# Antibody replacements at the N-terminal domain of RimO

The target was the MTTase N-terminal domain of ribosomal protein uS12 methylthiotransferase RimO from *Nitratidesulfovibrio vulgaris*.

Target sequence: ISVYSISLGCPKNRVDTEHLLGSLGVAVQPVEHLSRADVVLINTCGFILPAVEESVRTIVETIDDLSGLRKRPLLAVAGCLVGRYGAKELASELPEVDVWLPNQDITAWPAMLAHALK

Starting Fv (heavy chain H: and light chain L:, each numbered sequentially): VH: QVQLVQSGAEVKKPGASVKVSCKASGYTFRRYYIHWVRQAPGQGLEWMGYINPNSRTTKYNEKFRGKATMTSDTSASTAYMELSSLRSDDTAVYYCARSAIYIPKLDYWGQGTTVTVSS VL: DIVMTQSPSTLSASVGDRVTITCKASQDIETWLAWYQQKPGKAPKLLISDATSLESGVPSRFSGSGSGTEFTLTISSLQPDDFATYFCQQYDSLTPTFGQGTKLEIK

Structure prediction before any mutation:
């Protein structure tokens, strides 16, 4: 599984992204280009307003970048933003995101992501 | 360059309806909420609701549910608000304003549309 | 709904004065607060976001402070162009609410 990852904001988000990638195991291959990814993962930080604005901007820009690809990767968004608003509220306002991964239990992220890929 | 231009002033009789337009330019219309804000003569600002032009979802202040209907036309980069069953206390200036999705901070405003309801 | 209460309702001041306007929220809104300026016959203009961040083009004599439930807007040296009505607005929820406004009048 080819993954392009974007980690935003605080050092906690970078650690969470590293935990997720490690939990997916040997089958995960990081890639450096959106066009080569099976999954695009954006790990957000939403506990302060500048981080929320950065997160929203990054999500919207990534959605636009993906719309230009012949084969659109699965777009997953995780981290503090998901915890702030809840997945249902986020999904209704930005339906282009395929999976919203809450930050309460990062050990559940691999199963949720694997399910979405099916 | 971001600009919101609203339709002109309206004079209406009680019981009529009015539809105010808000034409956006200088940004990607579908990527921002359009809010509507009311200001009665000599009064403060009152948030009425928003529309998300991307998903067509709306959120209303409960005070205006059933009174106001918010729609959009993405191909025309235009948002609309229709007020029904007008009464004299609907006399006000109606503004449209923009915000980012999820962050209802109103960074750009239209010039306002005066709606006057008189018998 | 989150209720925003401004004080004072009306403030008279002279050019050069330092003025302070207060806004209280009915619950903790962290720093999710904006300040707007509205001149007679004109649309409101966003001055400050995130409680303290000046928007582009806003004069440095404007400043904001506060977090949680209590916020202030300060004009350090009042200019003629600053006589207007000022509104605070919370955006902690997707249902934003405004304070009732503070009218700043020339004396």
């Amino acid at each position: 599984i080819s993954v392009y990852s974007i980690s935003l904001g605080c050092p906690k988000n970078r650690v969470d992204t590293e935990h997720l990638l490690g939990s997916l195991g040997v089958a995960v291959q990081p890639v450096e280009h959106l066009s080569r990814a099976d999954v695009v993962l954006i790990n957000t930080c939403g506990f302060i307003l500048p981080a929320v604005e950065e997160s929203v901007r990054t999500i919207v820009e990534t959605i636009d970048d993906l719309s230009g690809l012949r084969k659109r990767p699965l777009l997953a968004v995780a981290g503090c933003l998901v915890g702030r608003y809840g997945a249902k509220e986020l999904a209704s306002e930005l339906p282009e995101v395929d999976v919203w991964l809450p930050n309460q239990d990062i050990t559940a992220w691999p199963a949720m992501l694997a399910h979405a890929l099916k | 360059q971001v600009q919101l231009v609203q339709s002109g002033a309206e004079v209406k009789k009680p019981g009529a309806s009015v539809k105010v337009s808000c034409k956006a330019s200088g940004y990607t219309f579908r990527r921002y909420y359009i809010h509507w804000v009311r200001q009665a003569p000599g009064q403060g600002l009152e948030w009425m609701g928003y529309i998300n032009p991307n998903s067509r979802t709306t959120k209303y202040n409960e005070k205006f549910r059933g009174k106001a209907t918010m729609t959009s036309d993405t191909s025309a980069s235009t948002a609309y608000m229709e007020l029904s069953s007008l009464r004299s206390d609907d006399t006000a200036v109606y503004y449209c304003a923009r915000s980012a999705i999820y962050i209802p901070k109103l960074d750009y405003w239209g010039q306002g549309t005066t709606v006057t309801v008189s018998s | 709904d989150i209720v925003m209460t401004q004080s004072p309702s009306t403030l008279s001041a002279s050019v050069g004065d330092r003025v302070t306007i207060t806004c209280k929220a009915s619950q903790d809104i962290e720093t999710w607060l904006a300040w707007y300026q509205q001149k007679p016959g004109k649309a409101p203009k966003l001055l400050i976001s995130d409680a303290t961040s000046l928007e582009s083009g806003v004069p440095s004599r404007f400043s904001g402070s506060g977090s949680g439930t209590e916020f202030t807007l300060t004009i350090s040296s009042l200019q003629p162009d600053d006589f207007a009505t000022y509104f605070c607005q919370q955006y902690d929820s997707l249902t934003p609410t405004f304070g009732q406004g503070t009218k700043l009048e020339i004396k």

All structures and outcomes here were computed predictions, not laboratory measurements.

## 1. L:p.Tyr91Val

In CDR-L3, L:Tyr91 rested against target Leu49. The predicted outcome of replacing it was a large gain of affinity, and the variant became the incumbent, the best design so far.

Valine only grazed target Leu49, but H:Ile103 now packed there, and H:Tyr102 shifted its contacts. The smaller side chain may have given CDR-H3 room to settle.

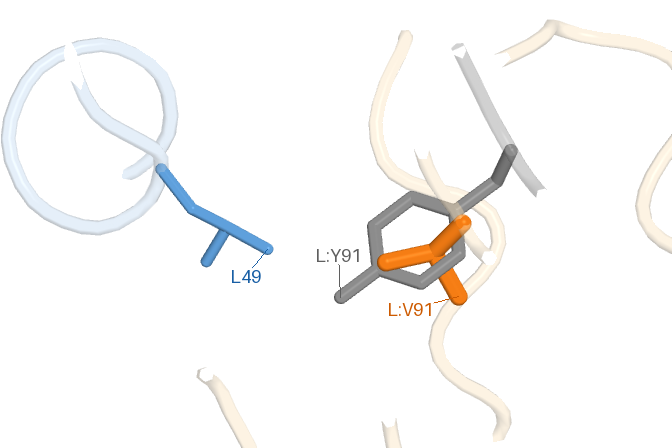
L:p.Tyr91Val beside target Leu49, with the old side chain gray, the new one orange and the target blue. Here and below, any dashes link polar atoms that lie close in one sampled model; the description keeps to bonds found in a majority of the models.

## 2. H:p.Ser55Asn + L:p.Val91Tyr

H:Ser55 in CDR-H2 brushed target Ser92 and Glu93, and L:Val91 lightly touched target Leu49. In predicted binding, the incumbent held a large advantage over this variant.

The antibody could not be placed reliably. Restoring the bulky tyrosine probably hurt, though the asparagine may have contributed.

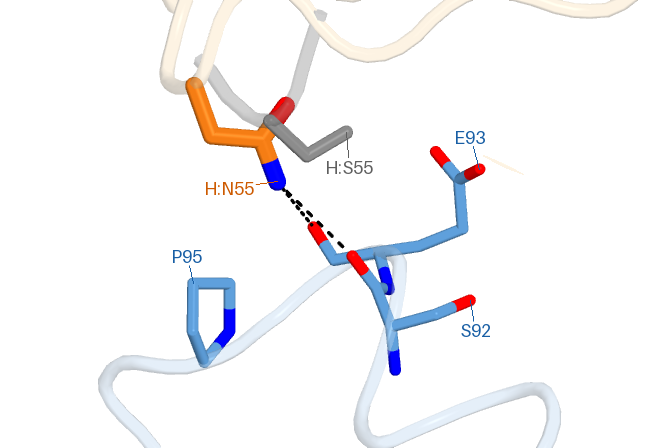
H:p.Ser55Asn with target Ser92, Glu93 and Pro95.

## 3. H:p.Arg30His + H:p.Tyr102Asn

H:Arg30 in CDR-H1 formed a salt bridge with target Asp64, while H:Tyr102 in CDR-H3 lay against target Tyr85, Glu89, Leu90 and Glu93. The variant was expected to bind more weakly than the incumbent.

Histidine scarcely reached target Asp64, and asparagine engaged only target Tyr85. Losing the charge pair, the broad packing or both could explain the decline.

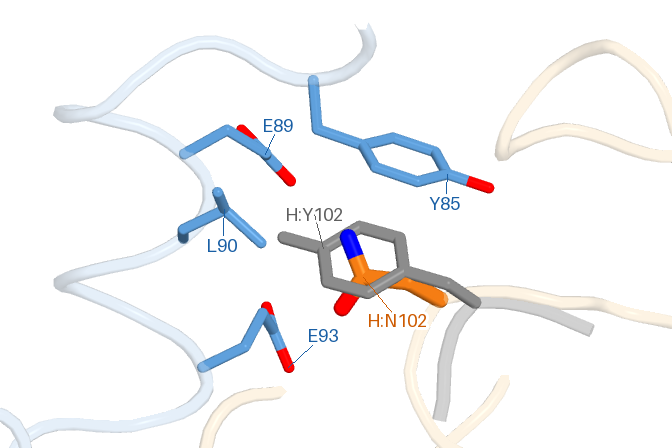
H:p.Tyr102Asn with target Tyr85, Glu89, Leu90 and Glu93.

## 4. H:p.Asn54His

H:Asn54 in CDR-H2 hydrogen-bonded to target Glu96. The replacement greatly weakened modelled binding.

Histidine kept that bond and added packing against target Pro95 and Glu96, so the contacts did not explain the loss. Touching more of a target need not make a better interface.

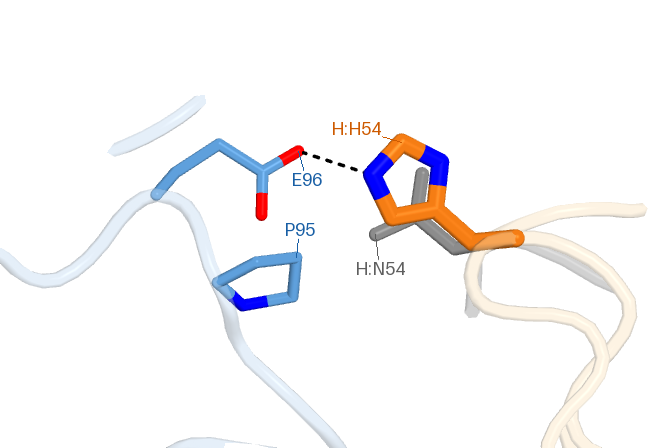
H:p.Asn54His with target Pro95 and Glu96.

## 5. H:p.Arg31Tyr + H:p.Asn52His

H:Arg31 in CDR-H1 touched target Val60 and Ile63 and formed salt bridges with target Asp64 and Glu96. H:Asn52 in CDR-H2 hydrogen-bonded to both the backbone and side chain of target Glu93. For this pair, predicted binding was lower.

Tyrosine kept the packing and hydrogen-bonded to target Glu96, but the salt bridges vanished, as did that of H:Arg30. Histidine lost the backbone bond, which H:Asn54 took up. Removing positive charge from this acidic patch was a plausible cost, although neither replacement was tested alone.

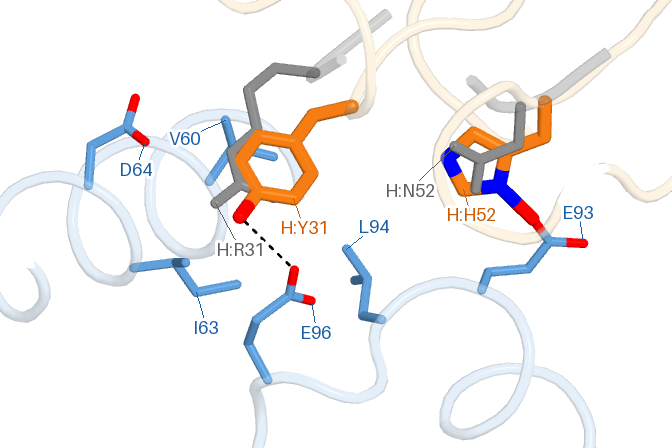
H:p.Arg31Tyr + H:p.Asn52His with target Val60, Ile63, Asp64, Glu93 and Glu96.

## 6. L:p.Asp50Met

L:Asp50 in CDR-L2 sat against target Leu49 and Pro50. The computed outcome was a large loss of affinity.

No dependable bound arrangement emerged to explain why. Nonpolar neighbours on the target were evidently not enough to make methionine suitable.

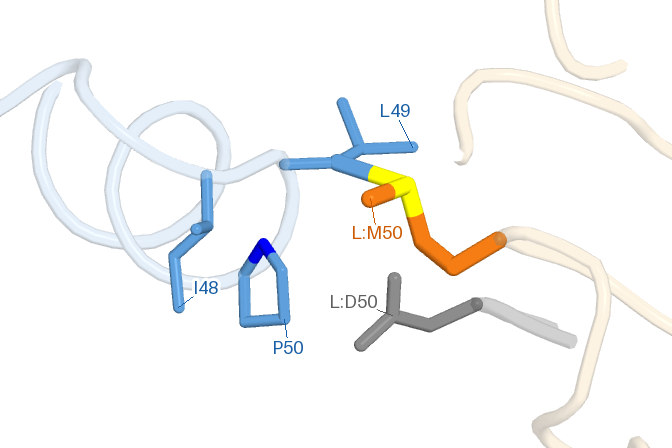
L:p.Asp50Met with target Ile48, Leu49 and Pro50.

## 7. L:p.Asp50Tyr + L:p.Leu94Met

L:Asp50 contacted target Leu49 and Pro50, while L:Leu94 in CDR-L3 skimmed target Glu89. Compared on predicted binding, the incumbent had the advantage.

Tyrosine touched target Leu49 and hydrogen-bonded to target Glu53, and methionine met target Tyr85 and Glu93. However, H:Ile103 lost its contact with target Leu49. The new contacts may have come at the expense of CDR-H3's fit, with either replacement responsible.

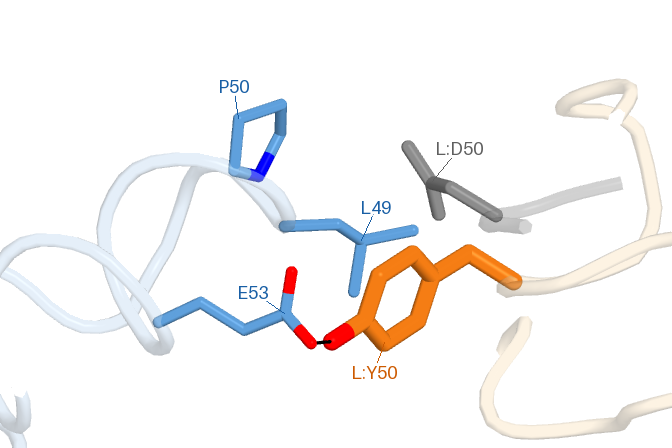
L:p.Asp50Tyr with target Leu49, Pro50 and Glu53.

## 8. H:p.Asn52Pro + L:p.Glu30Ser

H:Asn52 hydrogen-bonded to target Glu93, and L:Glu30 in CDR-L1 just reached target Phe47. The variant was expected to hold the target less tightly than the incumbent.

Proline merely leaned on target Glu93, serine made no lasting contact, and H:Asn54 lost its bond to target Glu96. Proline's inability to donate hydrogen bonds may have mattered, though the serine's effect could not be separated.

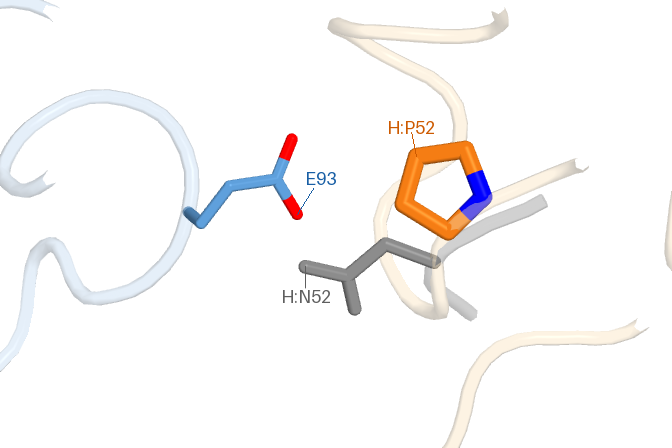
H:p.Asn52Pro with target Glu93.

## 9. H:p.Ala100Gln

H:Ala100 in CDR-H3 had no persistent contact with the target. The replacement improved predicted binding and joined L:Val91 in the incumbent.

Glutamine packed against target Glu53 and hydrogen-bonded to its backbone, while H:Tyr102 shifted from target Glu89 toward Val56 and Leu90. The longer polar side chain probably spanned a gap that alanine could not.

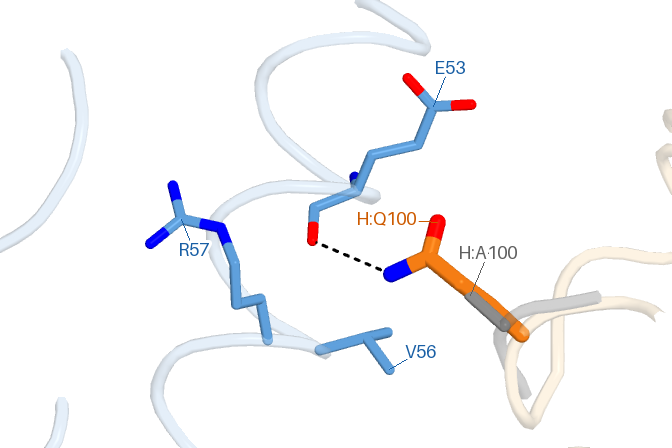
H:p.Ala100Gln with target Glu53, Val56 and Arg57.

## 10. H:p.Gln100Pro + H:p.Lys105Arg

Both CDR-H3 residues engaged target Glu53, H:Gln100 through a hydrogen bond to its backbone and H:Lys105 through a salt bridge. For this pair, modelled binding was much lower.

Arginine preserved the salt bridge, whereas proline had no stable hold on the target. The missing glutamine bond or a constrained loop seemed likely causes, but arginine could not be cleared.

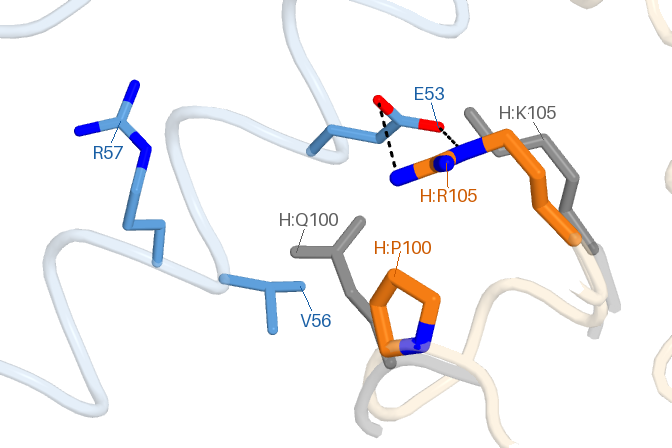
H:p.Gln100Pro + H:p.Lys105Arg with target Glu53, Val56 and Arg57.

## 11. L:p.Trp32Glu

L:Trp32 in CDR-L1 lay across target Leu49, Val52 and Arg84. The predicted outcome was a large loss of affinity.

The variant's placement was uncertain. Glutamate might in principle pair with target Arg84, but it probably could not cover the nonpolar patch as the broad indole ring had.

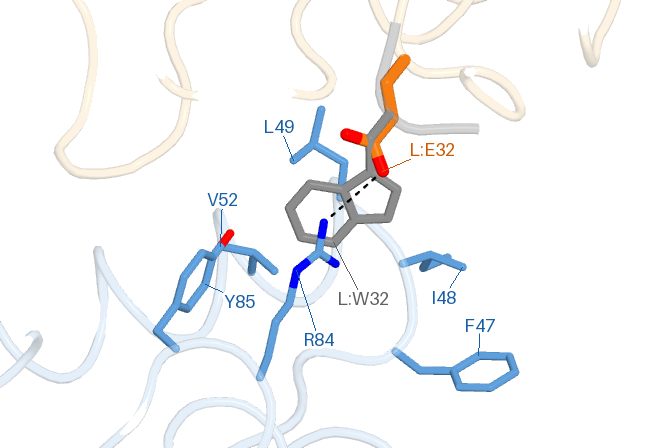
L:p.Trp32Glu with target Phe47, Ile48, Leu49, Val52, Arg84 and Tyr85.

## 12. H:p.Ile101Trp + H:p.Ile103Arg

In CDR-H3, H:Ile101 touched target Leu94, and H:Ile103 nestled against target Leu49, Val52 and Glu53. Between variant and incumbent, predicted binding heavily favored the incumbent.

The modelled complex was too uncertain to interpret. Tryptophan may have crowded the interface, or arginine may have brought charge onto a partly nonpolar surface.

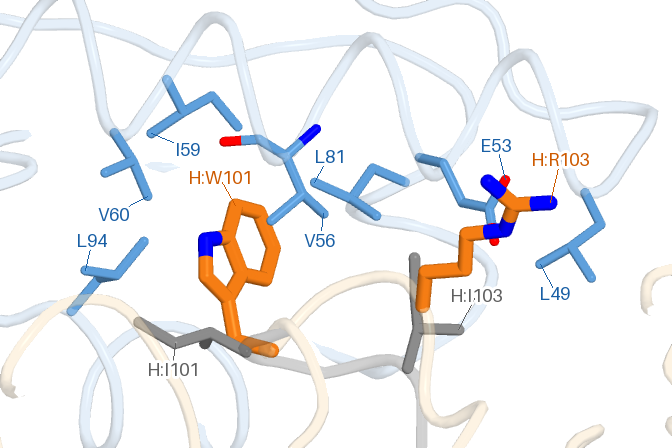
H:p.Ile101Trp + H:p.Ile103Arg laid onto the incumbent's pose, with target Leu49, Glu53, Val56, Val60 and Leu94.

## 13. L:p.Asp50Thr

L:Asp50 still rested on target Leu49 and Pro50. The threonine variant was expected to bind more weakly than the incumbent.

Threonine touched the same residues, so the contacts offered no explanation. As with methionine and tyrosine here, the negative charge was gone, which may have mattered indirectly.

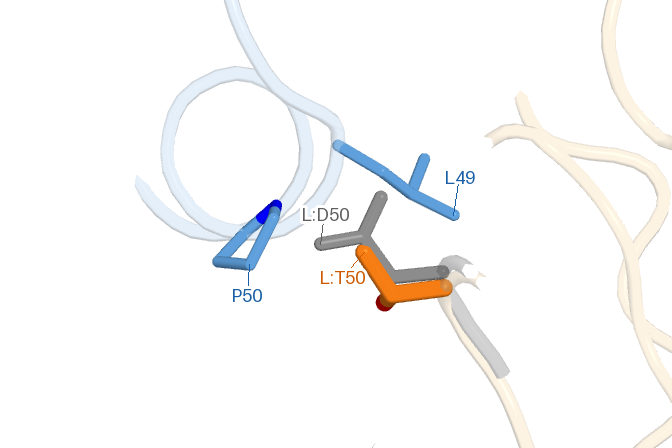
L:p.Asp50Thr with target Leu49 and Pro50.

## 14. H:p.Asn52Arg + H:p.Tyr102Leu

H:Asn52 hydrogen-bonded to target Glu93. H:Tyr102 packed among target Val56, Tyr85, Leu90, Glu93 and Leu94, bonding to the Leu90 backbone. The pair improved predicted binding, and both replacements entered the incumbent.

Arginine kept the bond to the target Glu93 backbone, which histidine and proline had lost, and added a salt bridge to target Glu96. H:Arg31 switched from that glutamate to target Glu61. Leucine, unlike the earlier asparagine, retained most of the packing while reaching target Leu81, and its backbone bonded to target Tyr85. Charge pairing, nonpolar fit or both may have produced the gain.

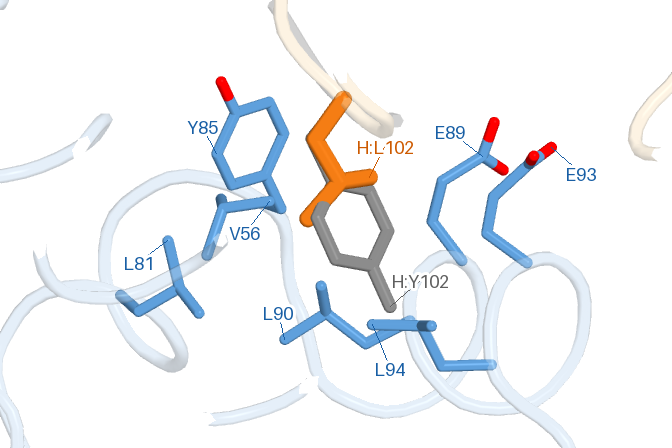
H:p.Tyr102Leu with target Val56, Leu81, Tyr85, Leu90, Glu93 and Leu94.

## 15. H:p.Ile103Lys

H:Ile103 contacted target Leu49, Val52 and Glu53. For this replacement, computed binding was lower.

Lysine formed a salt bridge with target Glu53 but abandoned Leu49 and Val52, and L:Glu30 lost a salt bridge to target Arg84. With H:Lys105 already pairing with target Glu53, the extra charge probably could not repay the lost packing.

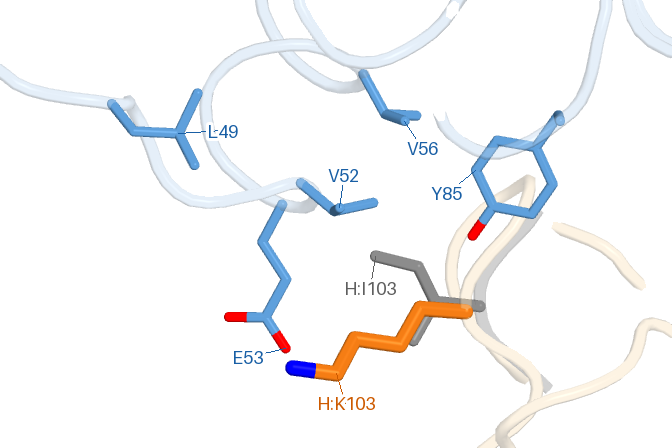
H:p.Ile103Lys with target Leu49, Val52, Glu53, Val56 and Tyr85.

## The final design and what the target favored

The best design carried L:p.Tyr91Val + H:p.Ala100Gln + H:p.Asn52Arg + H:p.Tyr102Leu. Its interface was confidently modelled, and its predicted binding was far better than that of the starting Fv.

Final sequence: VH: QVQLVQSGAEVKKPGASVKVSCKASGYTFRRYYIHWVRQAPGQGLEWMGYIRPNSRTTKYNEKFRGKATMTSDTSASTAYMELSSLRSDDTAVYYCARSQILIPKLDYWGQGTTVTVSS VL: DIVMTQSPSTLSASVGDRVTITCKASQDIETWLAWYQQKPGKAPKLLISDATSLESGVPSRFSGSGSGTEFTLTISSLQPDDFATYFCQQVDSLTPTFGQGTKLEIK

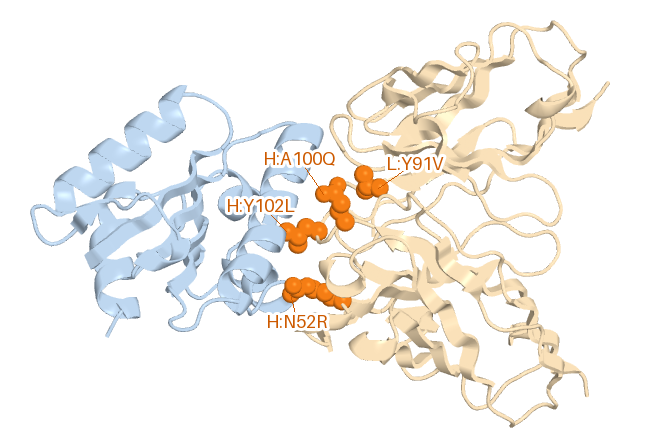
The final complex, with the target pale blue, the binder pale orange and side chains that differ from the start as orange spheres.

The predictions favored a nonpolar centre against the target's helices: aromatic L:Trp32 and aliphatic H:Ile103 over target Leu49 and Val52, H:Ile101 against target Val60, and H:Leu102 among target Val56, Leu81, Tyr85 and Leu90. Beside this centre, they preferred compact L:Val91 to tyrosine.

Around it, they favored positive charges and hydrogen-bond donors facing the target's acidic residues. H:Arg30 and H:Arg31 met target Asp64, H:Tyr33, H:Arg52 and H:Asn54 covered the target's Glu93 and Glu96 patch, and H:Gln100 and H:Lys105 held target Glu53. Target Arg84 took the opposite charge, supplied by L:Glu30 and L:Asp92.

The predictions argued against putting charge in the nonpolar centre and, for less clear reasons, against replacing L:Asp50 or putting histidine at H:54. Variants with proline at H:52 or H:100, asparagine at H:102, or a missing CDR-H1 arginine also fared worse, although that evidence came only from paired replacements.